The starting design is a 78-residue minibinder that lays its third strand and its helix against an HTH LytTR-type domain-containing protein from Chitinophaga caeni. Every structure and outcome here is a model's prediction, not a laboratory measurement.

Target: MSSRISYFYRDGNNVFIRLITGDDYILNQSLDAIETRLDNRYFFRVTRYMIANHDAIIAYHPLKHGKLGLTLRPEYREPVYVSKPTARKFKQWFEV

Starting design: GRIRFPIEVQERPRNTLLKITIVNEDGDRTEFFLPVNATPGDLDLFLAVVREEMKASDEDLRELRAAIERVQEEYRRQ

Structure prediction before any mutation:
């Protein structure tokens, strides 16, 4: 089940689940609520509007001001950044 | 354009990462961290990001892809 999910994301007032296929489904839950139910070994809150599956993150690269850029599968409509305060925790999580 | 991209293999508990340091002619330097088991489709997505972030040419991207694939093959032989 979780291996089919690439990421959860918020767009406006709606939260979606995006599968590895690129298919979207709407959820009636906040990302905060979803995050508490997910296994932290496999999912990480990469930014305020997205929780990503480890397997959906193809690569990361440091950016200016301590942020990280992500390469996602499937790609998201805009660049996704991990904030400076979260970057160290993200790297530890992704690499372990 | 002429870019340099040394590739370092970094063993990690969950996966082995390739640290790819790209330096372009403008002197911009960025490190990319890519799992060694990236598929050809994963490389397509990764290289699209490199093109945008480093202003890499099609020739640069072809050379980078070939270099990554050689490292992947060498790793599999071990």

The binder's third strand pairs with a target strand through a backbone hydrogen bond from binder Phe33 to target Tyr60. Its helix covers target Ile58, Ala59, His61, Thr71 and Arg73, while the turn around binder Arg14 holds the target's C-terminal end. Each candidate mutates the binder and is compared with the parent sequence, the best design up to that point.

The first candidate is Asn15Val + Glu53Val. Asn15, on the second strand, only grazes target His54 and Phe94, and Glu53, on the helix, lies against target His61. Predicted binding is improved, and both mutations are kept. Val15 now meets target Glu95, Val53 stays on His61, and binder Arg14 rearranges its hydrogen bonds, gaining one to the backbone of target Trp93. Valine suits a strand and is easier to bury than either polar residue, but the two contributions cannot be separated.

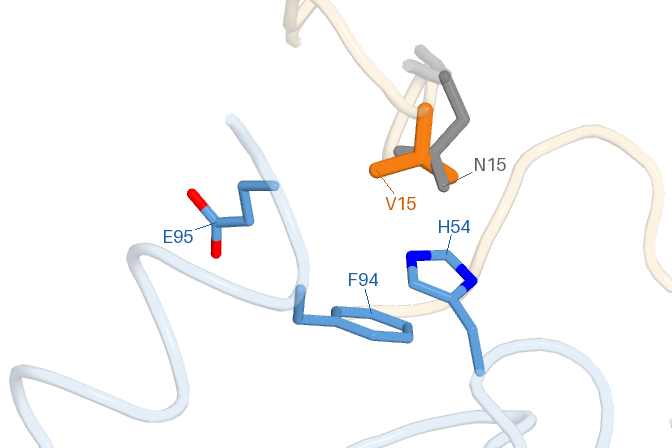
Asn15Val near target His54, Phe94 and Glu95, with the old side chain gray, the new one orange and the target blue. Throughout, dashed lines are the polar contacts of just the one model drawn; the text counts only contacts that most of the models share.

Pro13Leu replaces a loop proline that rests on target Val96. The modelled interaction gets much weaker. Leucine still touches Val96, though neighbouring Arg14 loses its side-chain packing against target Glu95. The longer residue may unsettle the turn, but so small a contact change does not explain so large a drop.

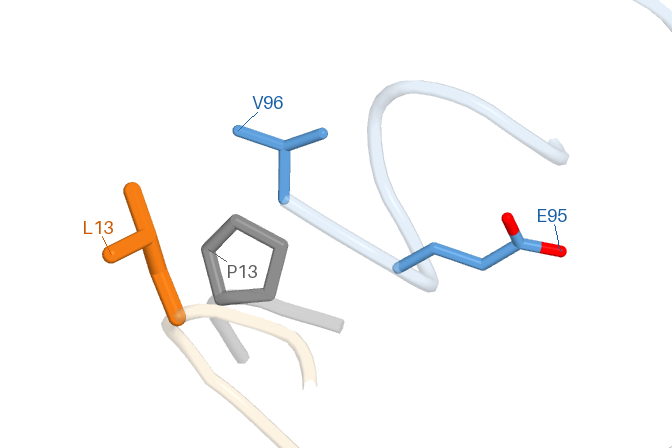
Pro13Leu beside target Glu95 and Val96.

Arg14Tyr + Phe33Leu alters two well-connected residues. Arg14 hydrogen-bonds to the backbones of target Arg41, Trp93 and Glu95 and touches His54 and Val96, while Phe33 pairs with target Tyr60 and leans on it and Pro62. This candidate is far less likely to bind, by the model, which cannot place it with confidence. Tyrosine lacks arginine's array of hydrogen-bond donors and leucine offers less surface than phenylalanine, so either could be responsible.

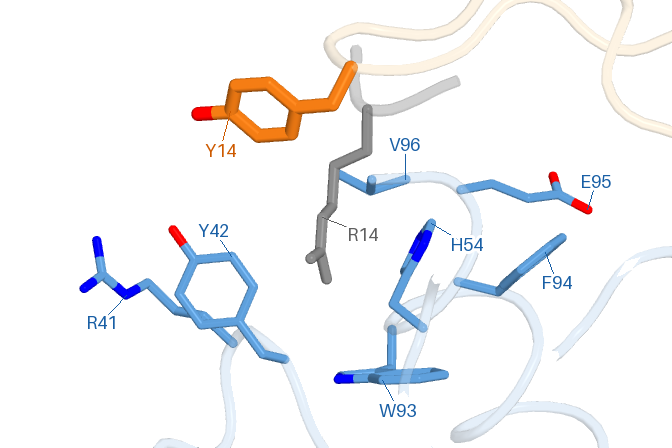
Arg14Tyr, laid onto the parent's pose, among target Arg41, His54, Trp93, Glu95 and Val96.

Arg14Gln changes that same arginine alone, with its reach to target Arg41 and Trp93. It underperforms in silico. Glutamine bonds to the backbones of target Trp93, Glu95 and Val96, but loses Arg41 and His54. Arginine's length and charged tip probably let it bridge parts of the target that glutamine cannot span.

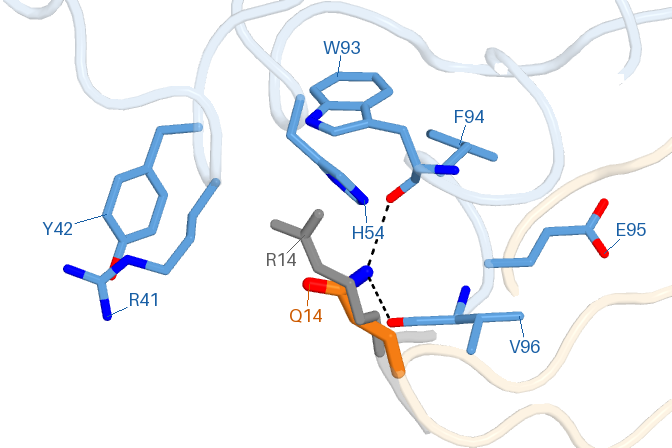
Arg14Gln among target Arg41, His54, Trp93, Glu95 and Val96.

Val49Thr mutates a helix residue that sits against target Thr71. Predicted binding improves greatly, and Thr49 joins the parent sequence. Threonine has nearly the shape of valine, but its hydroxyl forms a hydrogen bond to Thr71. Adding a polar partner without adding bulk plausibly helps in this background.

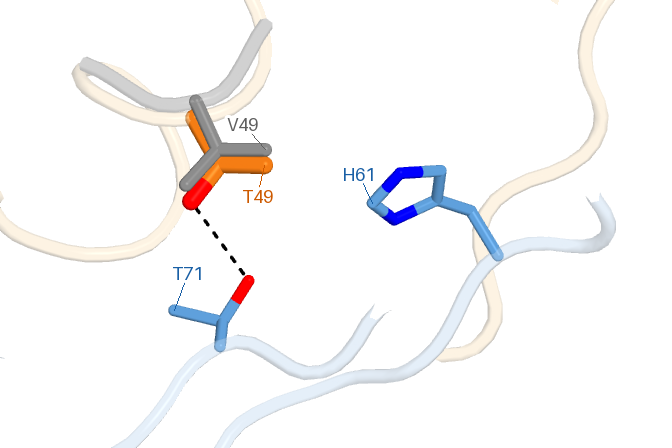
Val49Thr near target His61 and Thr71.

Arg12Lys acts on the first strand, where the arginine makes a salt bridge with target Glu95. The result is about level with the parent sequence, so Arg12 stays. Lysine remains against Glu95 without the salt bridge, which suggests that a nearby positive charge is enough.

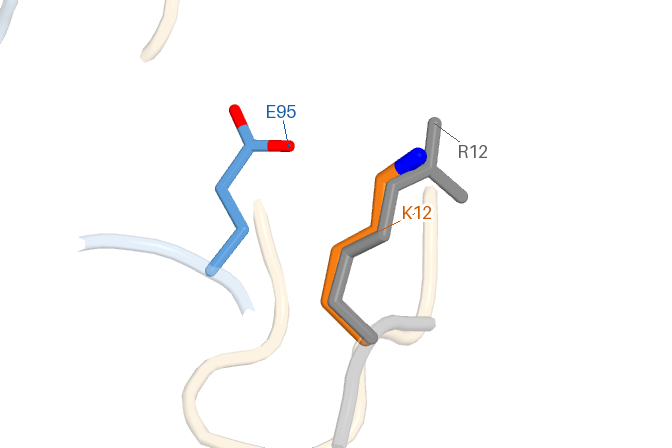
Arg12Lys beside target Glu95.

In Phe32Arg + Thr49His, the outgoing phenylalanine lies on target His61 and the threonine bonds to target Thr71. The pair is inferior by the score. Arg32 still reaches His61, but His49 hardly meets either target residue, and binder Thr30 and Val53 both lose His61. Larger or charged groups may disrupt this compact patch, though neither mutation can be blamed alone.

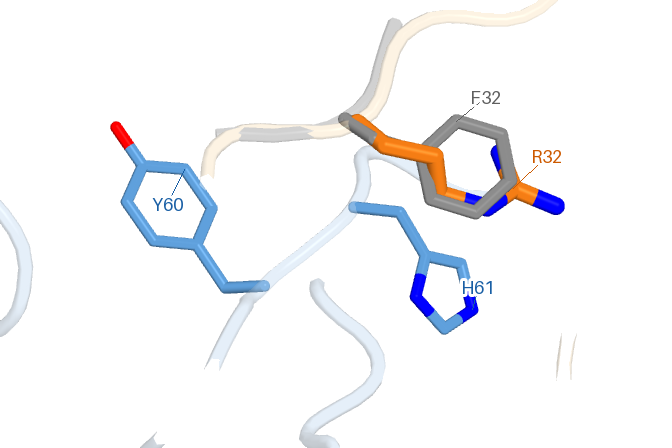
Phe32Arg near target Tyr60 and His61.

Pro35Lys changes a third-strand proline that only brushes target Ile58 and Phe94. The modelled interaction gets stronger, and Lys35 is carried forward. Unlike proline, lysine has a backbone NH, and position 35 now makes a backbone hydrogen bond with Ile58. Its side chain also lies along Ile58 and Phe94 and bonds to target His54 and the Ile57 backbone. Both the extended strand pairing and the side-chain contacts could contribute.

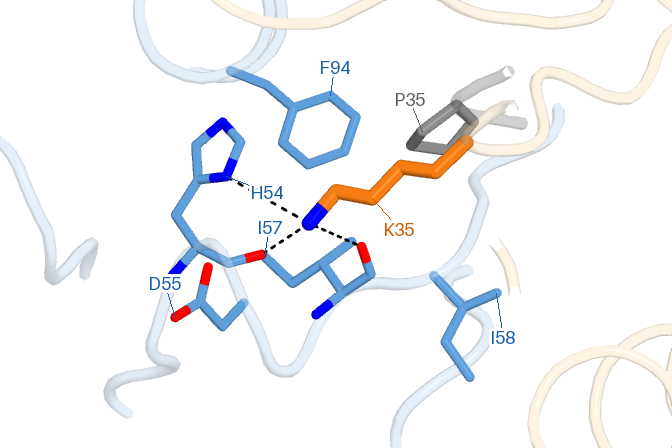
Pro35Lys among target His54, Ile57, Ile58 and Phe94.

Val15Tyr + Lys35Arg enlarges the valine touching target Glu95 and the lysine bonded to target His54, Ile57 and Ile58. Predicted binding is reduced. Tyr15 adds hydrogen bonds to the backbones of target Phe94 and Glu95, and Arg35 gains a salt bridge with target Asp55 while losing Ile57. Meanwhile, binder Arg14 lets go of Glu95 and binder Phe33 of Pro62. Together, the bigger side chains seem to gain contacts at the expense of established ones.

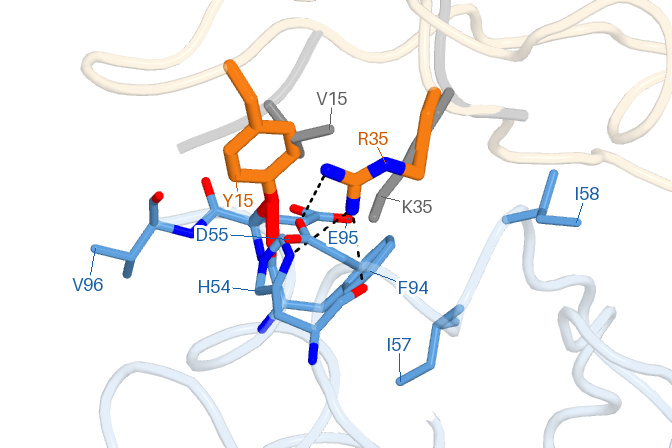
Val15Tyr and Lys35Arg near target His54, Asp55, Ile58, Phe94 and Glu95.

Thr49Val removes the hydroxyl that bonds to target Thr71. Predicted binding is essentially unchanged, and the parent sequence keeps Thr49. Valine simply rests on Thr71 again. This is surprising after the large gain from the opposite mutation. The hydrogen bond may matter less with Lys35 present, but the contacts do not settle the question.

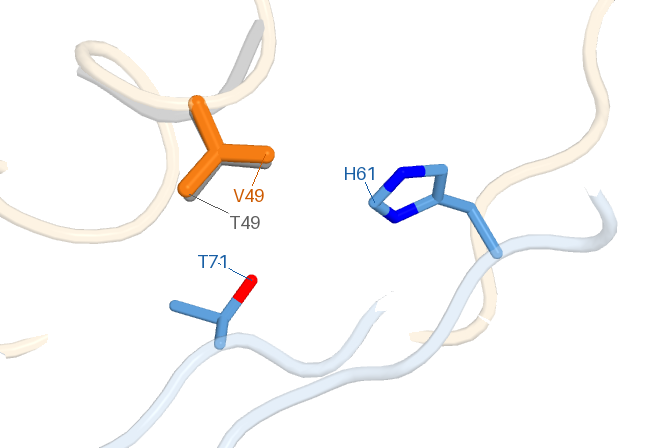
Thr49Val near target His61 and Thr71.

Arg12Lys returns, now alongside Lys35, again replacing the salt-bridge partner of target Glu95. It neither outperforms nor underperforms in silico and is not adopted. Lysine once more keeps the contact without the bridge, so that exact pairing appears dispensable.

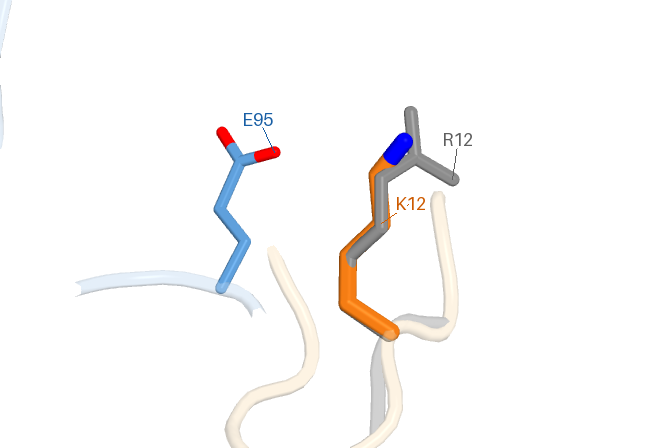
Arg12Lys next to target Glu95.

Pro13Val revisits the loop proline on target Val96. By the model, this candidate is about as likely to bind as the parent sequence, which retains proline. Valine keeps the Val96 contact and adds a backbone hydrogen bond to target Glu95. Proline's ring therefore looks unnecessary, and leucine's poor showing may reflect its greater length, although it was tested in an earlier background.

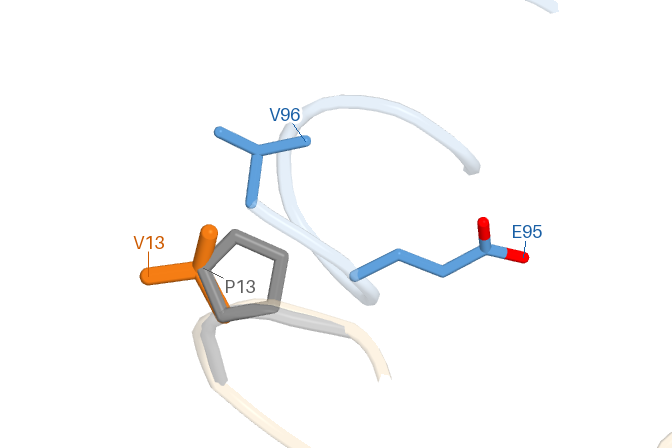
Pro13Val beside target Glu95 and Val96.

Leu17Arg + Asp42Leu changes a second-strand leucine touching target Glu95 and a helix aspartate that contacts target Ile58 and forms a salt bridge with Arg73. The modelled interaction gets weaker. Arg17 gains a salt bridge to Glu95 and a hydrogen bond to target Tyr60. Leu42 keeps both neighbours but cannot pair with Arg73's charge, and binder Leu45 slips off Ile58. Losing that charge partner is a plausible cause, though crowding another arginine near Glu95 could also hurt.

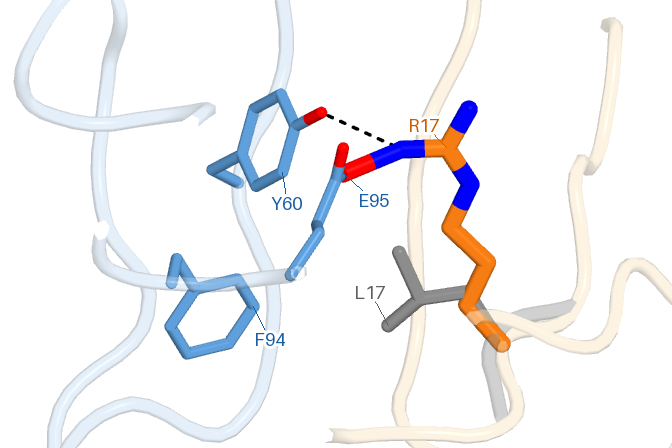
Leu17Arg near target Tyr60, Phe94 and Glu95.

Leu45Ile reshapes a helix residue lying on target Ile58 and Arg73. The score barely moves, so Leu45 remains. Isoleucine additionally reaches target Thr71 and Glu75, while binder Thr49 loses its hydrogen bond to Thr71. These changes may offset each other, or both may be minor.

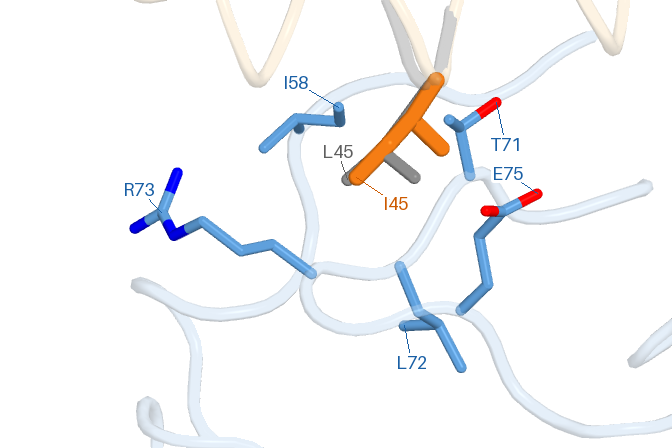
Leu45Ile among target Ile58, Thr71, Arg73 and Glu75.

Lys35Thr shortens the residue that bonds to target His54, Ile57 and Ile58 and touches Phe94. Predicted binding holds steady, and the lysine stays. Threonine gives up His54, Ile57 and Phe94, but keeps the backbone pairing with Ile58 and adds a side-chain bond to that same backbone, while binder Val15 picks up Phe94. The shared strand hydrogen bond may thus explain the advantage over proline better than lysine's charge does.

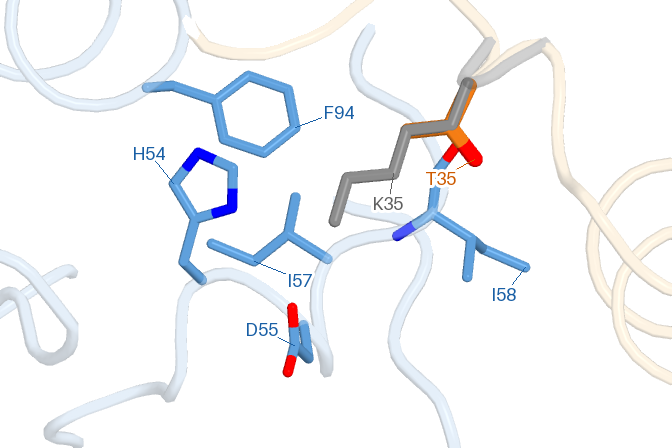
Lys35Thr among target His54, Ile57, Ile58 and Phe94.

Leu45Tyr puts an aromatic ring in place of the leucine on target Ile58 and Arg73. The modelled interaction is about as strong as before, and the mutation is left out. Tyrosine leaves Ile58 and lies along target Arg73, Pro74 and Glu75, suggesting that this edge of the interface has room for several shapes.

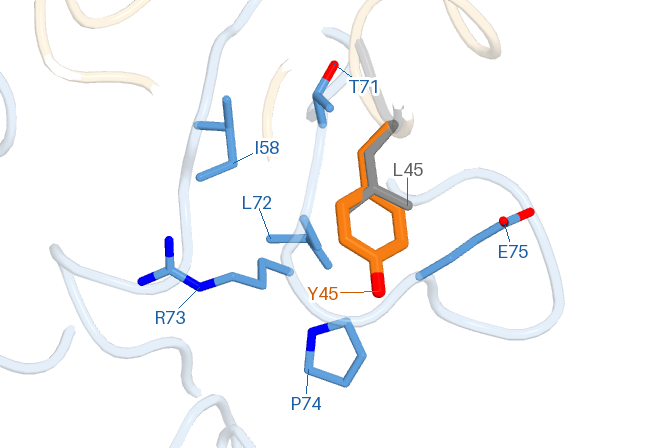
Leu45Tyr near target Ile58, Arg73, Pro74 and Glu75.

The best design overall carries Asn15Val + Pro35Lys + Val49Thr + Glu53Val. It far outperforms the starting design in silico, and its interface is predicted with confidence.

Final design: GRIRFPIEVQERPRVTLLKITIVNEDGDRTEFFLKVNATPGDLDLFLATVREVMKASDEDLRELRAAIERVQEEYRRQ

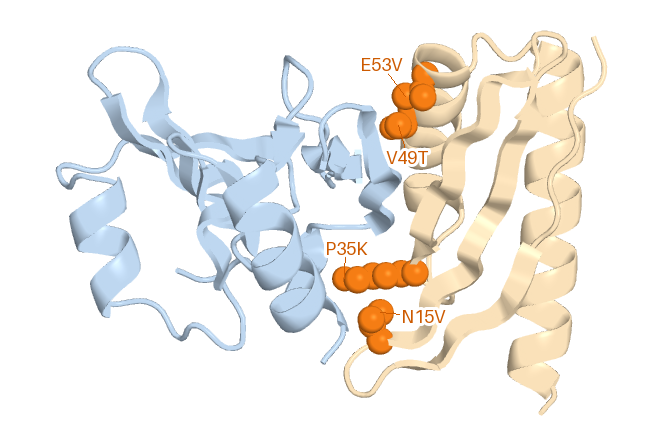
The final complex, with the target pale blue, the binder pale orange and the mutated side chains as orange spheres.

For this target, the predictions favor a binder strand that pairs with target Tyr60 and Ile58 through positions 33 and 35. Position 35 appears to need a backbone NH, with lysine or threonine serving equally. At binder position 14, arginine is preferred for bridging the backbones of target Arg41 and Trp93. Beside it, either positive residue suits position 12, and compact proline or valine suits position 13.

On the binder's helix, the predictions favor a small branched residue at 49, facing target Thr71, with threonine the safer choice, while position 45 accepts varied hydrophobic or aromatic side chains. Phe32, Phe33, Asp42 and the valines at 15 and 53 are worth keeping, though the evidence for each comes only from paired mutations. The choices to avoid are leucine at 13, proline at 35, glutamine at 14, and combinations of larger side chains that add contacts while displacing existing ones around target His61 and Glu95.